# Mutating a nanobody against a Bacteroidota copper chaperone

The target is a copper chaperone from Bacteroidota, possibly a single domain of it.

Target sequence: MDALPQKTVLIFKTNIKHHDDVSVVTPLLNQTHGIHQWNVATDDVDKVLRIETFQLQADEIINLINSAGYHCEEFLY

Starting nanobody, numbered sequentially along the chain: EVQLVESGGGLVQTGDSLRLSCAASGSTFRFLIQAWFRQAPGKQRELVARVFSDDFLDYADFAKVRFTISRDTAKQTVYLQMSSLRPEDTAVYYCAVRVQGRDYWGQGTQVTVSS

Computed backbone of the complex, before any changes:
């Protein structure tokens, strides 16, 4: 059993496209316990959201982003 | 279309270091992800390390201490520096990139670590 939690990186396809979209999700993501860092590649065709977390699961992020009115699905690489 | 050329593999001894290179040929590309994967005989392909367009690095647990991913954007080349190699690192190492929603894979380079 590891004594320390392991950091995981989750990535998602989204429709977070414009500056205004990023402005909507920014406070939501910044205030969420368990998100260490995040980034949205709005210039990518899939608007990929990257979440660095120690404990959150993909479905928790999907629910969070969906609650803000945006599409979010796990991207497996 | 992106073509990837891996180089730097070979036969080495336990404790050795090795540097893999992966050069993308063709036009200048903006990569969302550049990555190294590996596949040992009888095992599934697994992520070793990846770098994102914003320079974020993500390593598999087994690679965190002994391997370093880096890149030279001007050369469109990504590297994997491997140190303190062990027999369990024996695998085919694959370069992969994601560009404009599409994934491209190299043919792989064999790394064999003898005791």

All structures and outcomes here come from computation, and none from measurement.

## Step 1: G101S

The binder's Gly101, in CDR3, grazes target Val45 and Asp46. Would the G101S variant be predicted to outcompete the starting design?

Result: No, it would plausibly lose by a wide margin. The variant has no reliably modelled pose. Glycine may be needed because it takes up little room and allows backbone angles that other residues resist. The starting sequence remains the working design.

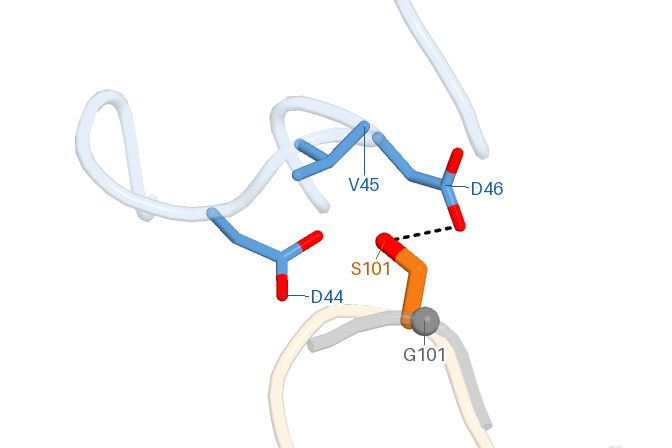
G101S beside target Asp44, Val45 and Asp46, with the old side chain in gray, the new one in orange and target residues in blue. Each close-up shows one of several predicted models, with close polar atoms joined by dashes; the text counts only contacts that most of the models share.

## Step 2: F56I

In CDR2, the binder's Phe56 rests against target Val9, Arg50 and Glu52. Does F56I weaken or strengthen predicted binding?

Result: Neither; it holds steady. Ile56 still meets target Arg50 and Glu52, while the binder's Phe52 and its own Arg50 take up contact with Val9. Binder Leu32 also reaches target Ala41. The aromatic ring seems dispensable, but the mutation is not kept.

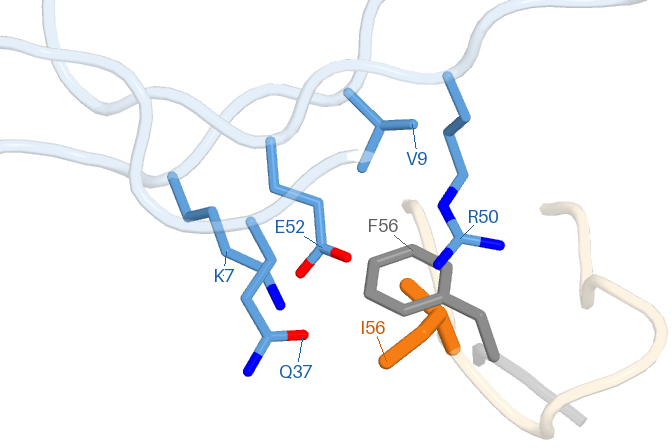
F56I with target Lys7, Val9, Gln37, Arg50 and Glu52.

## Step 3: D58S

The binder's Asp58, also in CDR2, lies against target Val9. Do the predictions favor D58S or disfavor it?

Result: They disfavor it. Ser58 has no lasting contact with the target, and the nanobody docks differently. Aspartate may help hold the original arrangement, though its contact with a valine does not explain how. Asp58 stays.

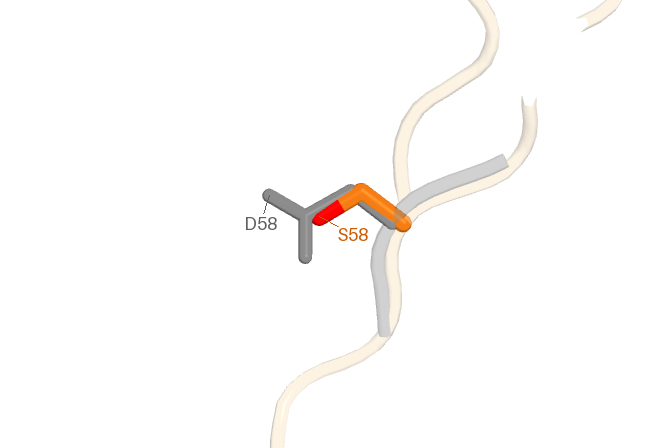
D58S, with the old binder laid onto the new pose and no target residue near enough to draw.

## Step 4: R98K

The binder's Arg98, in CDR3, forms a salt bridge with target Asp46, leans on Phe75 and Tyr77, and sits near the like charge of Lys13. Would the R98K variant be expected to outcompete the working design?

Result: No, it would plausibly fall far behind, and no dependable pose emerges. Lysine keeps the charge, so the site probably also needs arginine's flat guanidinium group, which can lie against aromatic rings while pairing with a carboxylate. Arg98 is retained.

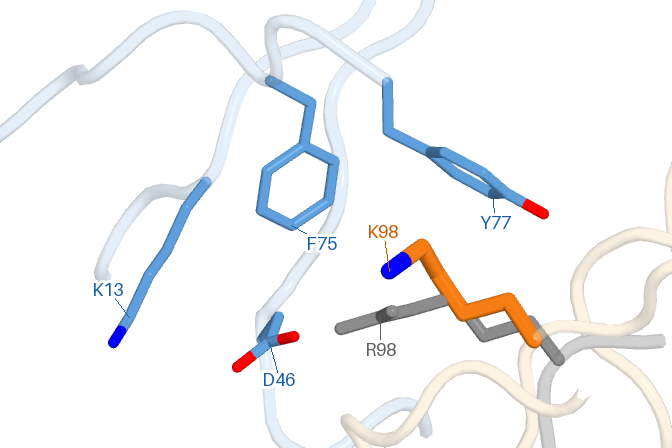
R98K with target Lys13, Asp46, Phe75 and Tyr77.

## Step 5: L32K

In CDR1, the binder's Leu32 sits against target Asp44 and Val48. Does L32K weaken or strengthen modelled binding?

Result: It weakens it greatly, leaving the nanobody's placement uncertain. Lysine might seem a good partner for Asp44, but it likely spoils a close nonpolar fit against Val48. The working design keeps Leu32.

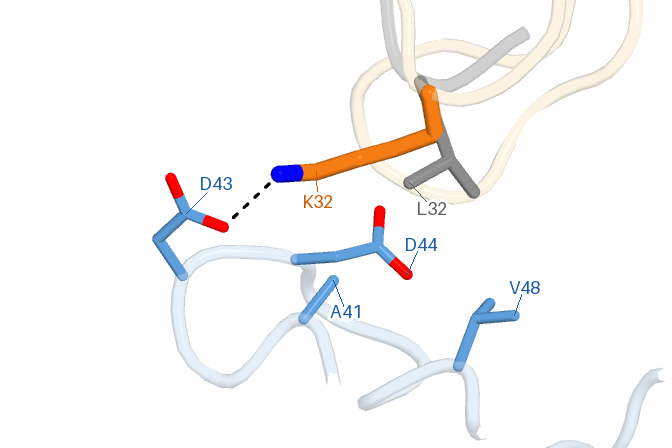
L32K with target Ala41, Asp43, Asp44 and Val48.

## Step 6: F56V

The binder still has Phe56 against target Val9, Arg50 and Glu52. Is F56V computed to favor binding or disfavor it?

Result: It favors it, and F56V enters the working design. Val56 touches target Arg50 and Glu52. Binder Phe52 now packs against target Val9, binder Arg50 hydrogen-bonds to that valine's backbone, and binder Leu32 reaches target Ala41. A compact side chain may let its neighbors settle closer. Isoleucine gave the same contacts without the gain, however, so they do not explain valine's advantage.

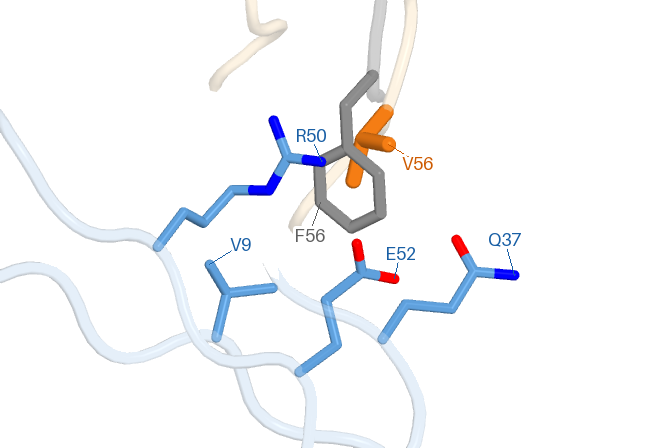
F56V with target Val9, Gln37, Arg50 and Glu52.

## Step 7: D54R

The binder's Asp54, in CDR2, makes a salt bridge with target Arg50. Would the D54R variant outcompete the working design in the predictions?

Result: No, it would plausibly lose badly. No convincing pose is found. The likely cause is that an attractive charge pair gives way to neighboring arginines that repel each other. Asp54 stays.

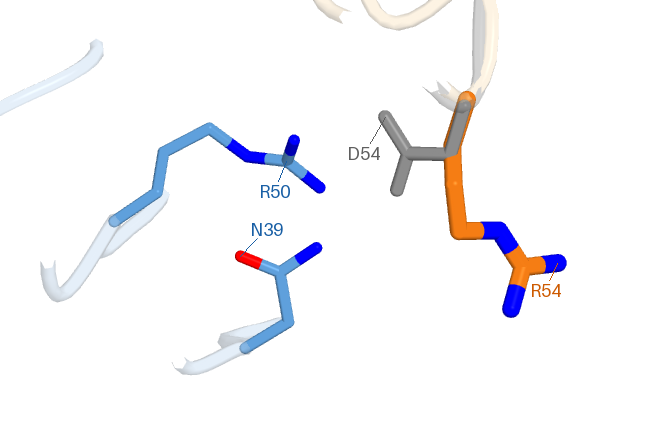
D54R with target Asn39 and Arg50, the variant laid onto the earlier design's pose.

## Step 8: Q100G

In CDR3, the binder's Gln100 only brushes target Asp44 and Val45. Is Q100G expected to weaken or strengthen binding?

Result: It weakens it sharply. Gly100 still skims Val45, and binder Arg50 gains contact with target Ile11, but the backbone of binder Gly101 loses its hydrogen bond to target Asp44. A second consecutive glycine may leave the loop too flexible to hold that bond, so even a lightly touching residue can matter. The mutation is dropped.

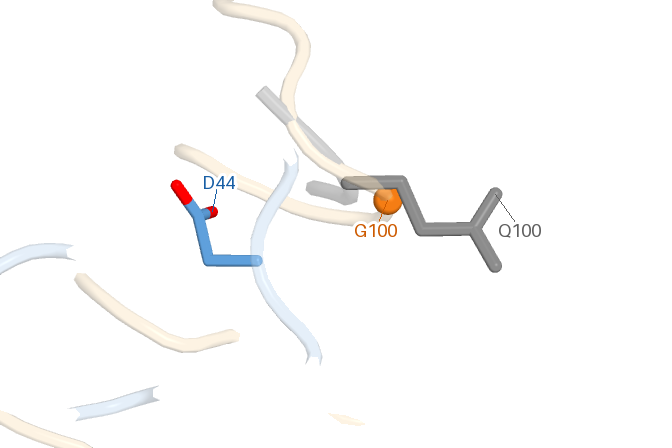
Q100G beside target Asp44.

## Step 9: D103V

The binder's Asp103, in CDR3, lies against Tyr77, the last residue of the target chain. Do the predictions favor D103V or disfavor it?

Result: They favor it, and D103V joins F56V in the working design. Val103 keeps the Tyr77 contact, and binder Trp105 now shares it. Binder Arg50 and Arg98 gain hydrogen bonds to the backbone of target Leu76 and Tyr77, respectively. In exchange, binder Ile33 and the Val97 backbone let go of Tyr77, and binder Leu32 leaves target Ala41. Valine probably suits the aromatic ring better, and it removes a negative charge near the chain's terminal carboxylate.

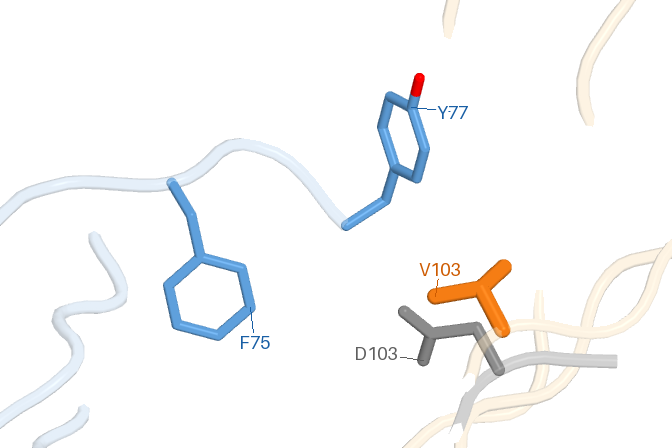
D103V with target Phe75 and Tyr77.

## Step 10: R30E

The binder's Arg30, in CDR1, formed a salt bridge with target Asp43 at the start but has no stable target contact in the working design. Would the R30E variant be predicted to come out ahead?

Result: No, it would plausibly lose. Glu30 makes no stable contact either, and binder Lys64 loses its hydrogen bond to target Gln6. Charge acts at a distance, so glutamate may be repelled by the target's acidic loop of Asp43, Asp44 and Asp46. Arg30 remains.

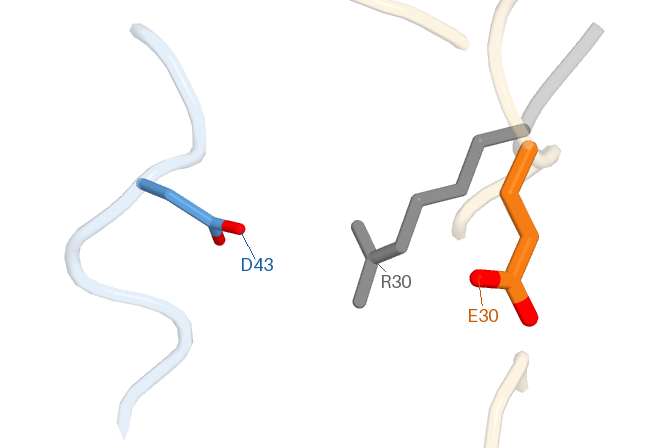
R30E near target Asp43.

## Step 11: R98V

The binder's Arg98 now pairs with target Asp46, rests on Phe75 and hydrogen-bonds to the Tyr77 backbone. Does R98V weaken or strengthen computed binding?

Result: It weakens it. The nanobody takes a different pose, with Val98 against target Val24, outside the original site. Valine can supply neither the salt bridge nor the hydrogen bond. Together with the lysine result, this suggests that arginine in particular anchors the pose, and it is kept.

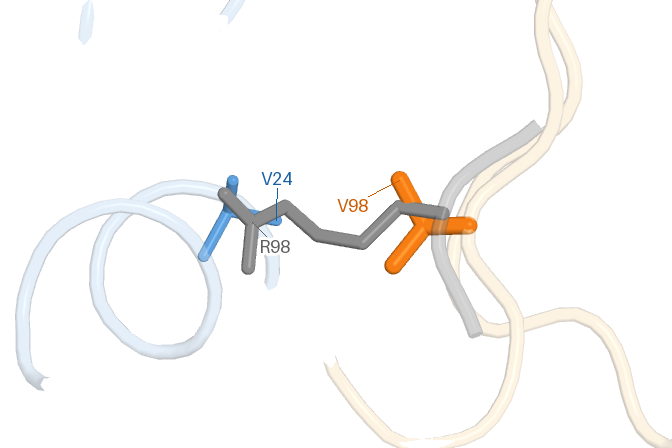
R98V with target Val24, the old binder laid onto the new pose.

## Step 12: F29S

The binder's Phe29, in CDR1, has no persistent contact with the target. Is F29S predicted to favor binding or disfavor it?

Result: It favors it, so F29S is carried forward with F56V and D103V. Ser29 also stays clear of the target, and binder Val56 loses touch with target Glu52. The contacts do not account for the gain, which may come indirectly from the shape of CDR1.

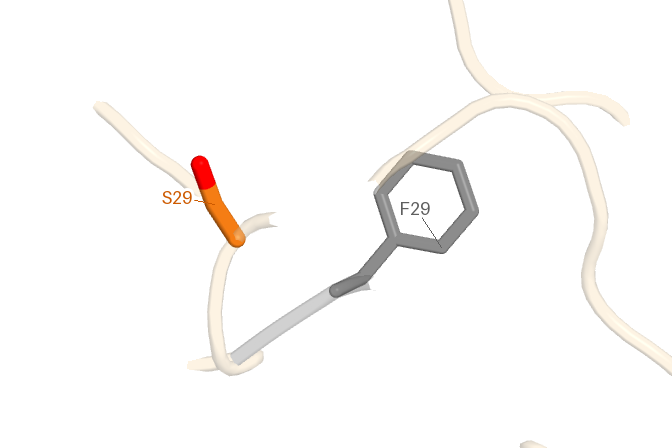
F29S, with no target residue near enough to draw.

## Step 13: G101F

The binder's Gly101 lightly touches target Asp44, Val45 and Asp46. Would the G101F variant be expected to outcompete the working design?

Result: No, it would plausibly trail far behind, with no trustworthy pose. A small polar side chain and a large aromatic one have now had the same effect, which suggests that this turn has little tolerance for any side chain. Gly101 stays.

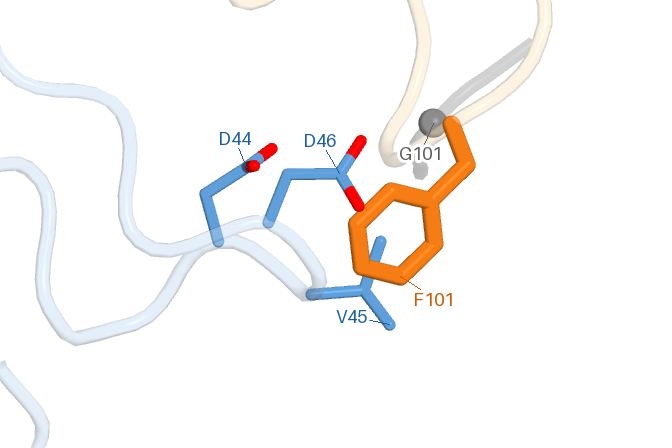
G101F with target Asp44, Val45 and Asp46, the variant laid onto the earlier design's pose.

## Step 14: F52I

In CDR2, the binder's Phe52 covers target Val9, Ile11 and Arg50. Does F52I weaken or strengthen predicted binding?

Result: It weakens it greatly. Ile52 reaches only Val9. Binder Ile33, Arg50 and Val56 pick up contacts with target Tyr77, Ile11 and Val9, respectively, and binder Arg98 moves away from target Lys13, yet these shifts do not make up the loss. A broad ring is probably needed to span the target's strands. Phe52 is retained.

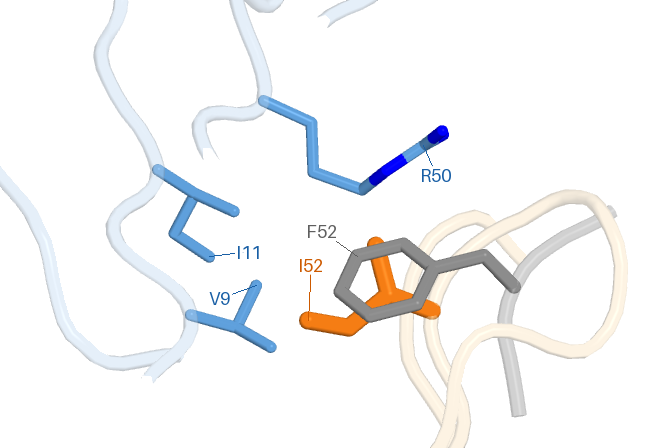
F52I with target Val9, Ile11 and Arg50.

## Step 15: V56P

The binder's Val56 rests against target Arg50. Do the predictions favor V56P or disfavor it?

Result: They strongly disfavor it. Pro56 touches the same arginine, so the contacts offer no explanation. Proline restricts the backbone and lacks an amide hydrogen, which may strain the loop carrying binder Phe52 and Asp54. Val56 stays.

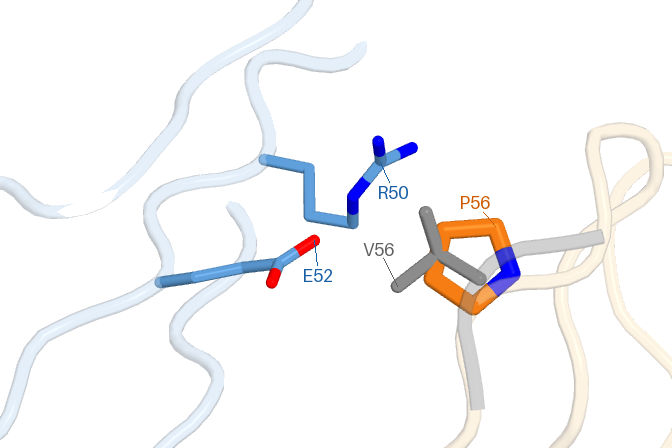
V56P with target Arg50 and Glu52.

## Step 16: R50S

The binder's own Arg50, in CDR2, hydrogen-bonds to the backbone of target Val9 and Leu76. Would the R50S variant be predicted to outcompete the working design?

Result: No, it would plausibly lose heavily. Ser50 makes no steady contact, and target Tyr77 loses its hydrogen bond from binder Arg98 and its packing with Trp105. Binder Leu32 gains target Ala41 and Asp44, binder Ile33 gains Tyr77, and Arg98 parts from target Lys13, without rescuing the variant. Serine is probably too short to reach the target backbone. The mutation is set aside.

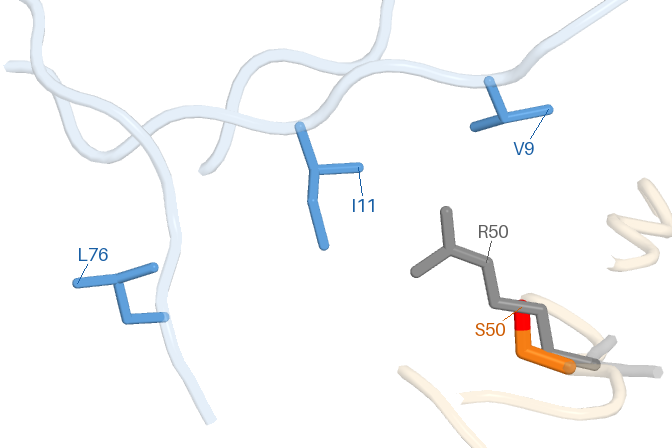
R50S with target Val9, Ile11 and Leu76.

## Step 17: L32H

The binder's Leu32 now packs against target Val48. Does L32H weaken or strengthen modelled binding?

Result: It weakens it by a large amount. His32 leaves Val48 to lie against target Asp44 and hydrogen-bond with it, while binder Arg98 loses its bond to the target's Tyr77 backbone. The new polar contact seems a poor trade for leucine's fit, and Leu32 is kept.

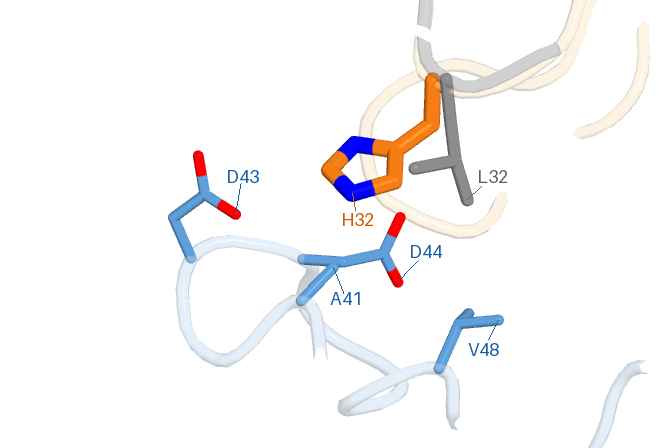
L32H with target Ala41, Asp43, Asp44 and Val48.

## Step 18: R50K

The binder's Arg50 still links the backbone of target Val9 and Leu76. Is R50K computed to favor binding or disfavor it?

Result: Neither, it seems. Lys50 keeps the hydrogen bond to Leu76 but not to Val9. Binder Val56 regains target Glu52, while a salt bridge between binder Arg30 and target Asp43, present again in the working design, is lost. Given the serine result, a long, positive hydrogen-bond donor appears to be what matters. The working design is unchanged.

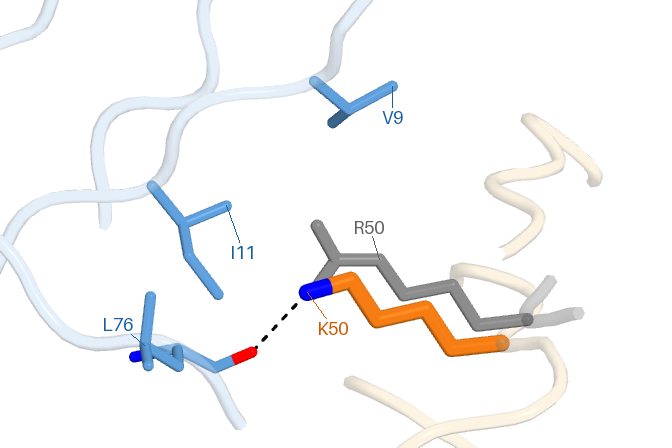
R50K with target Val9, Ile11 and Leu76.

## Step 19: L32I

The binder's Leu32 remains against target Val48. Would the L32I variant be expected to outcompete the working design?

Result: No, it would plausibly lose by a long way. Ile32 touches target Asp44 instead of Val48. Isoleucine is as large and as nonpolar as leucine but branches nearer the backbone, so this result, with those for lysine and histidine, points to a need for leucine's shape. Leu32 stays.

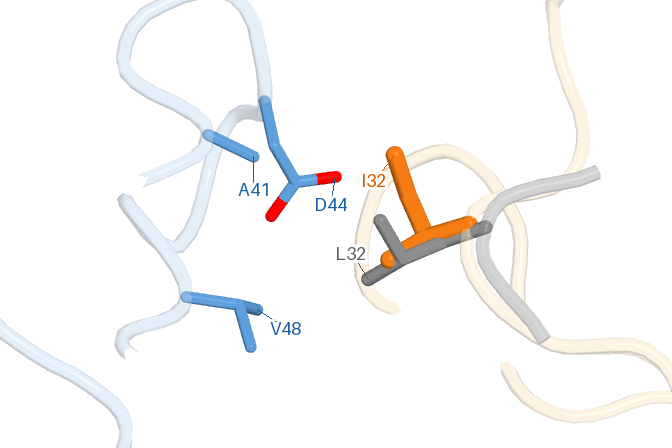
L32I with target Ala41, Asp44 and Val48.

## The final design

The best design overall carries F29S, F56V and D103V. It is predicted to bind far better than the starting nanobody, and its interface is modelled with confidence.

Final sequence: EVQLVESGGGLVQTGDSLRLSCAASGSTSRFLIQAWFRQAPGKQRELVARVFSDDVLDYADFAKVRFTISRDTAKQTVYLQMSSLRPEDTAVYYCAVRVQGRVYWGQGTQVTVSS

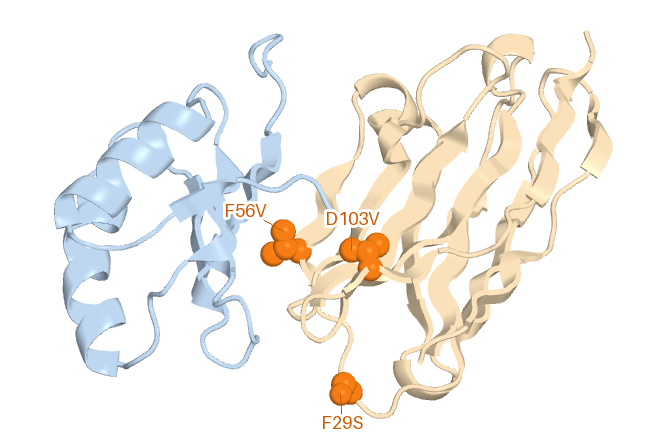
The final complex, with the target in pale blue, the binder in pale orange and the side chains that differ from the start as orange spheres.

## What this target wants from a binder

Against the target's strands, the predictions favor an aromatic ring at binder position 52 over Val9, Ile11 and Arg50, and an aspartate at 54 to pair with that arginine. They also prefer a compact valine at binder position 56, aspartate at 58 beside target Val9, and leucine at 32 against target Val48.

At the target's C-terminal end, they favor arginine at binder position 98, linking Asp46 with Phe75 and Tyr77, and arginine or lysine at 50 to reach the Leu76 backbone. Valine is preferred to aspartate at binder position 103, against Tyr77. The binder's framework residues Phe37, Arg45 and Trp105 also meet Tyr77, and its Asp61 and Lys64 meet target Gln6, though none of these was mutated.

Along the target's acidic loop, the predictions favor keeping the binder's Arg30, Gln100 and Gly101. Away from the interface, they prefer serine to phenylalanine at binder position 29.

On the binder, they argue against reversing the charge at 30 or 54, and against serine at 50 or 58, proline at 56, glycine at 100 or a side chain at 101. Even conservative swaps deserve caution, since L32I, F52I and R98K each bring a large predicted loss.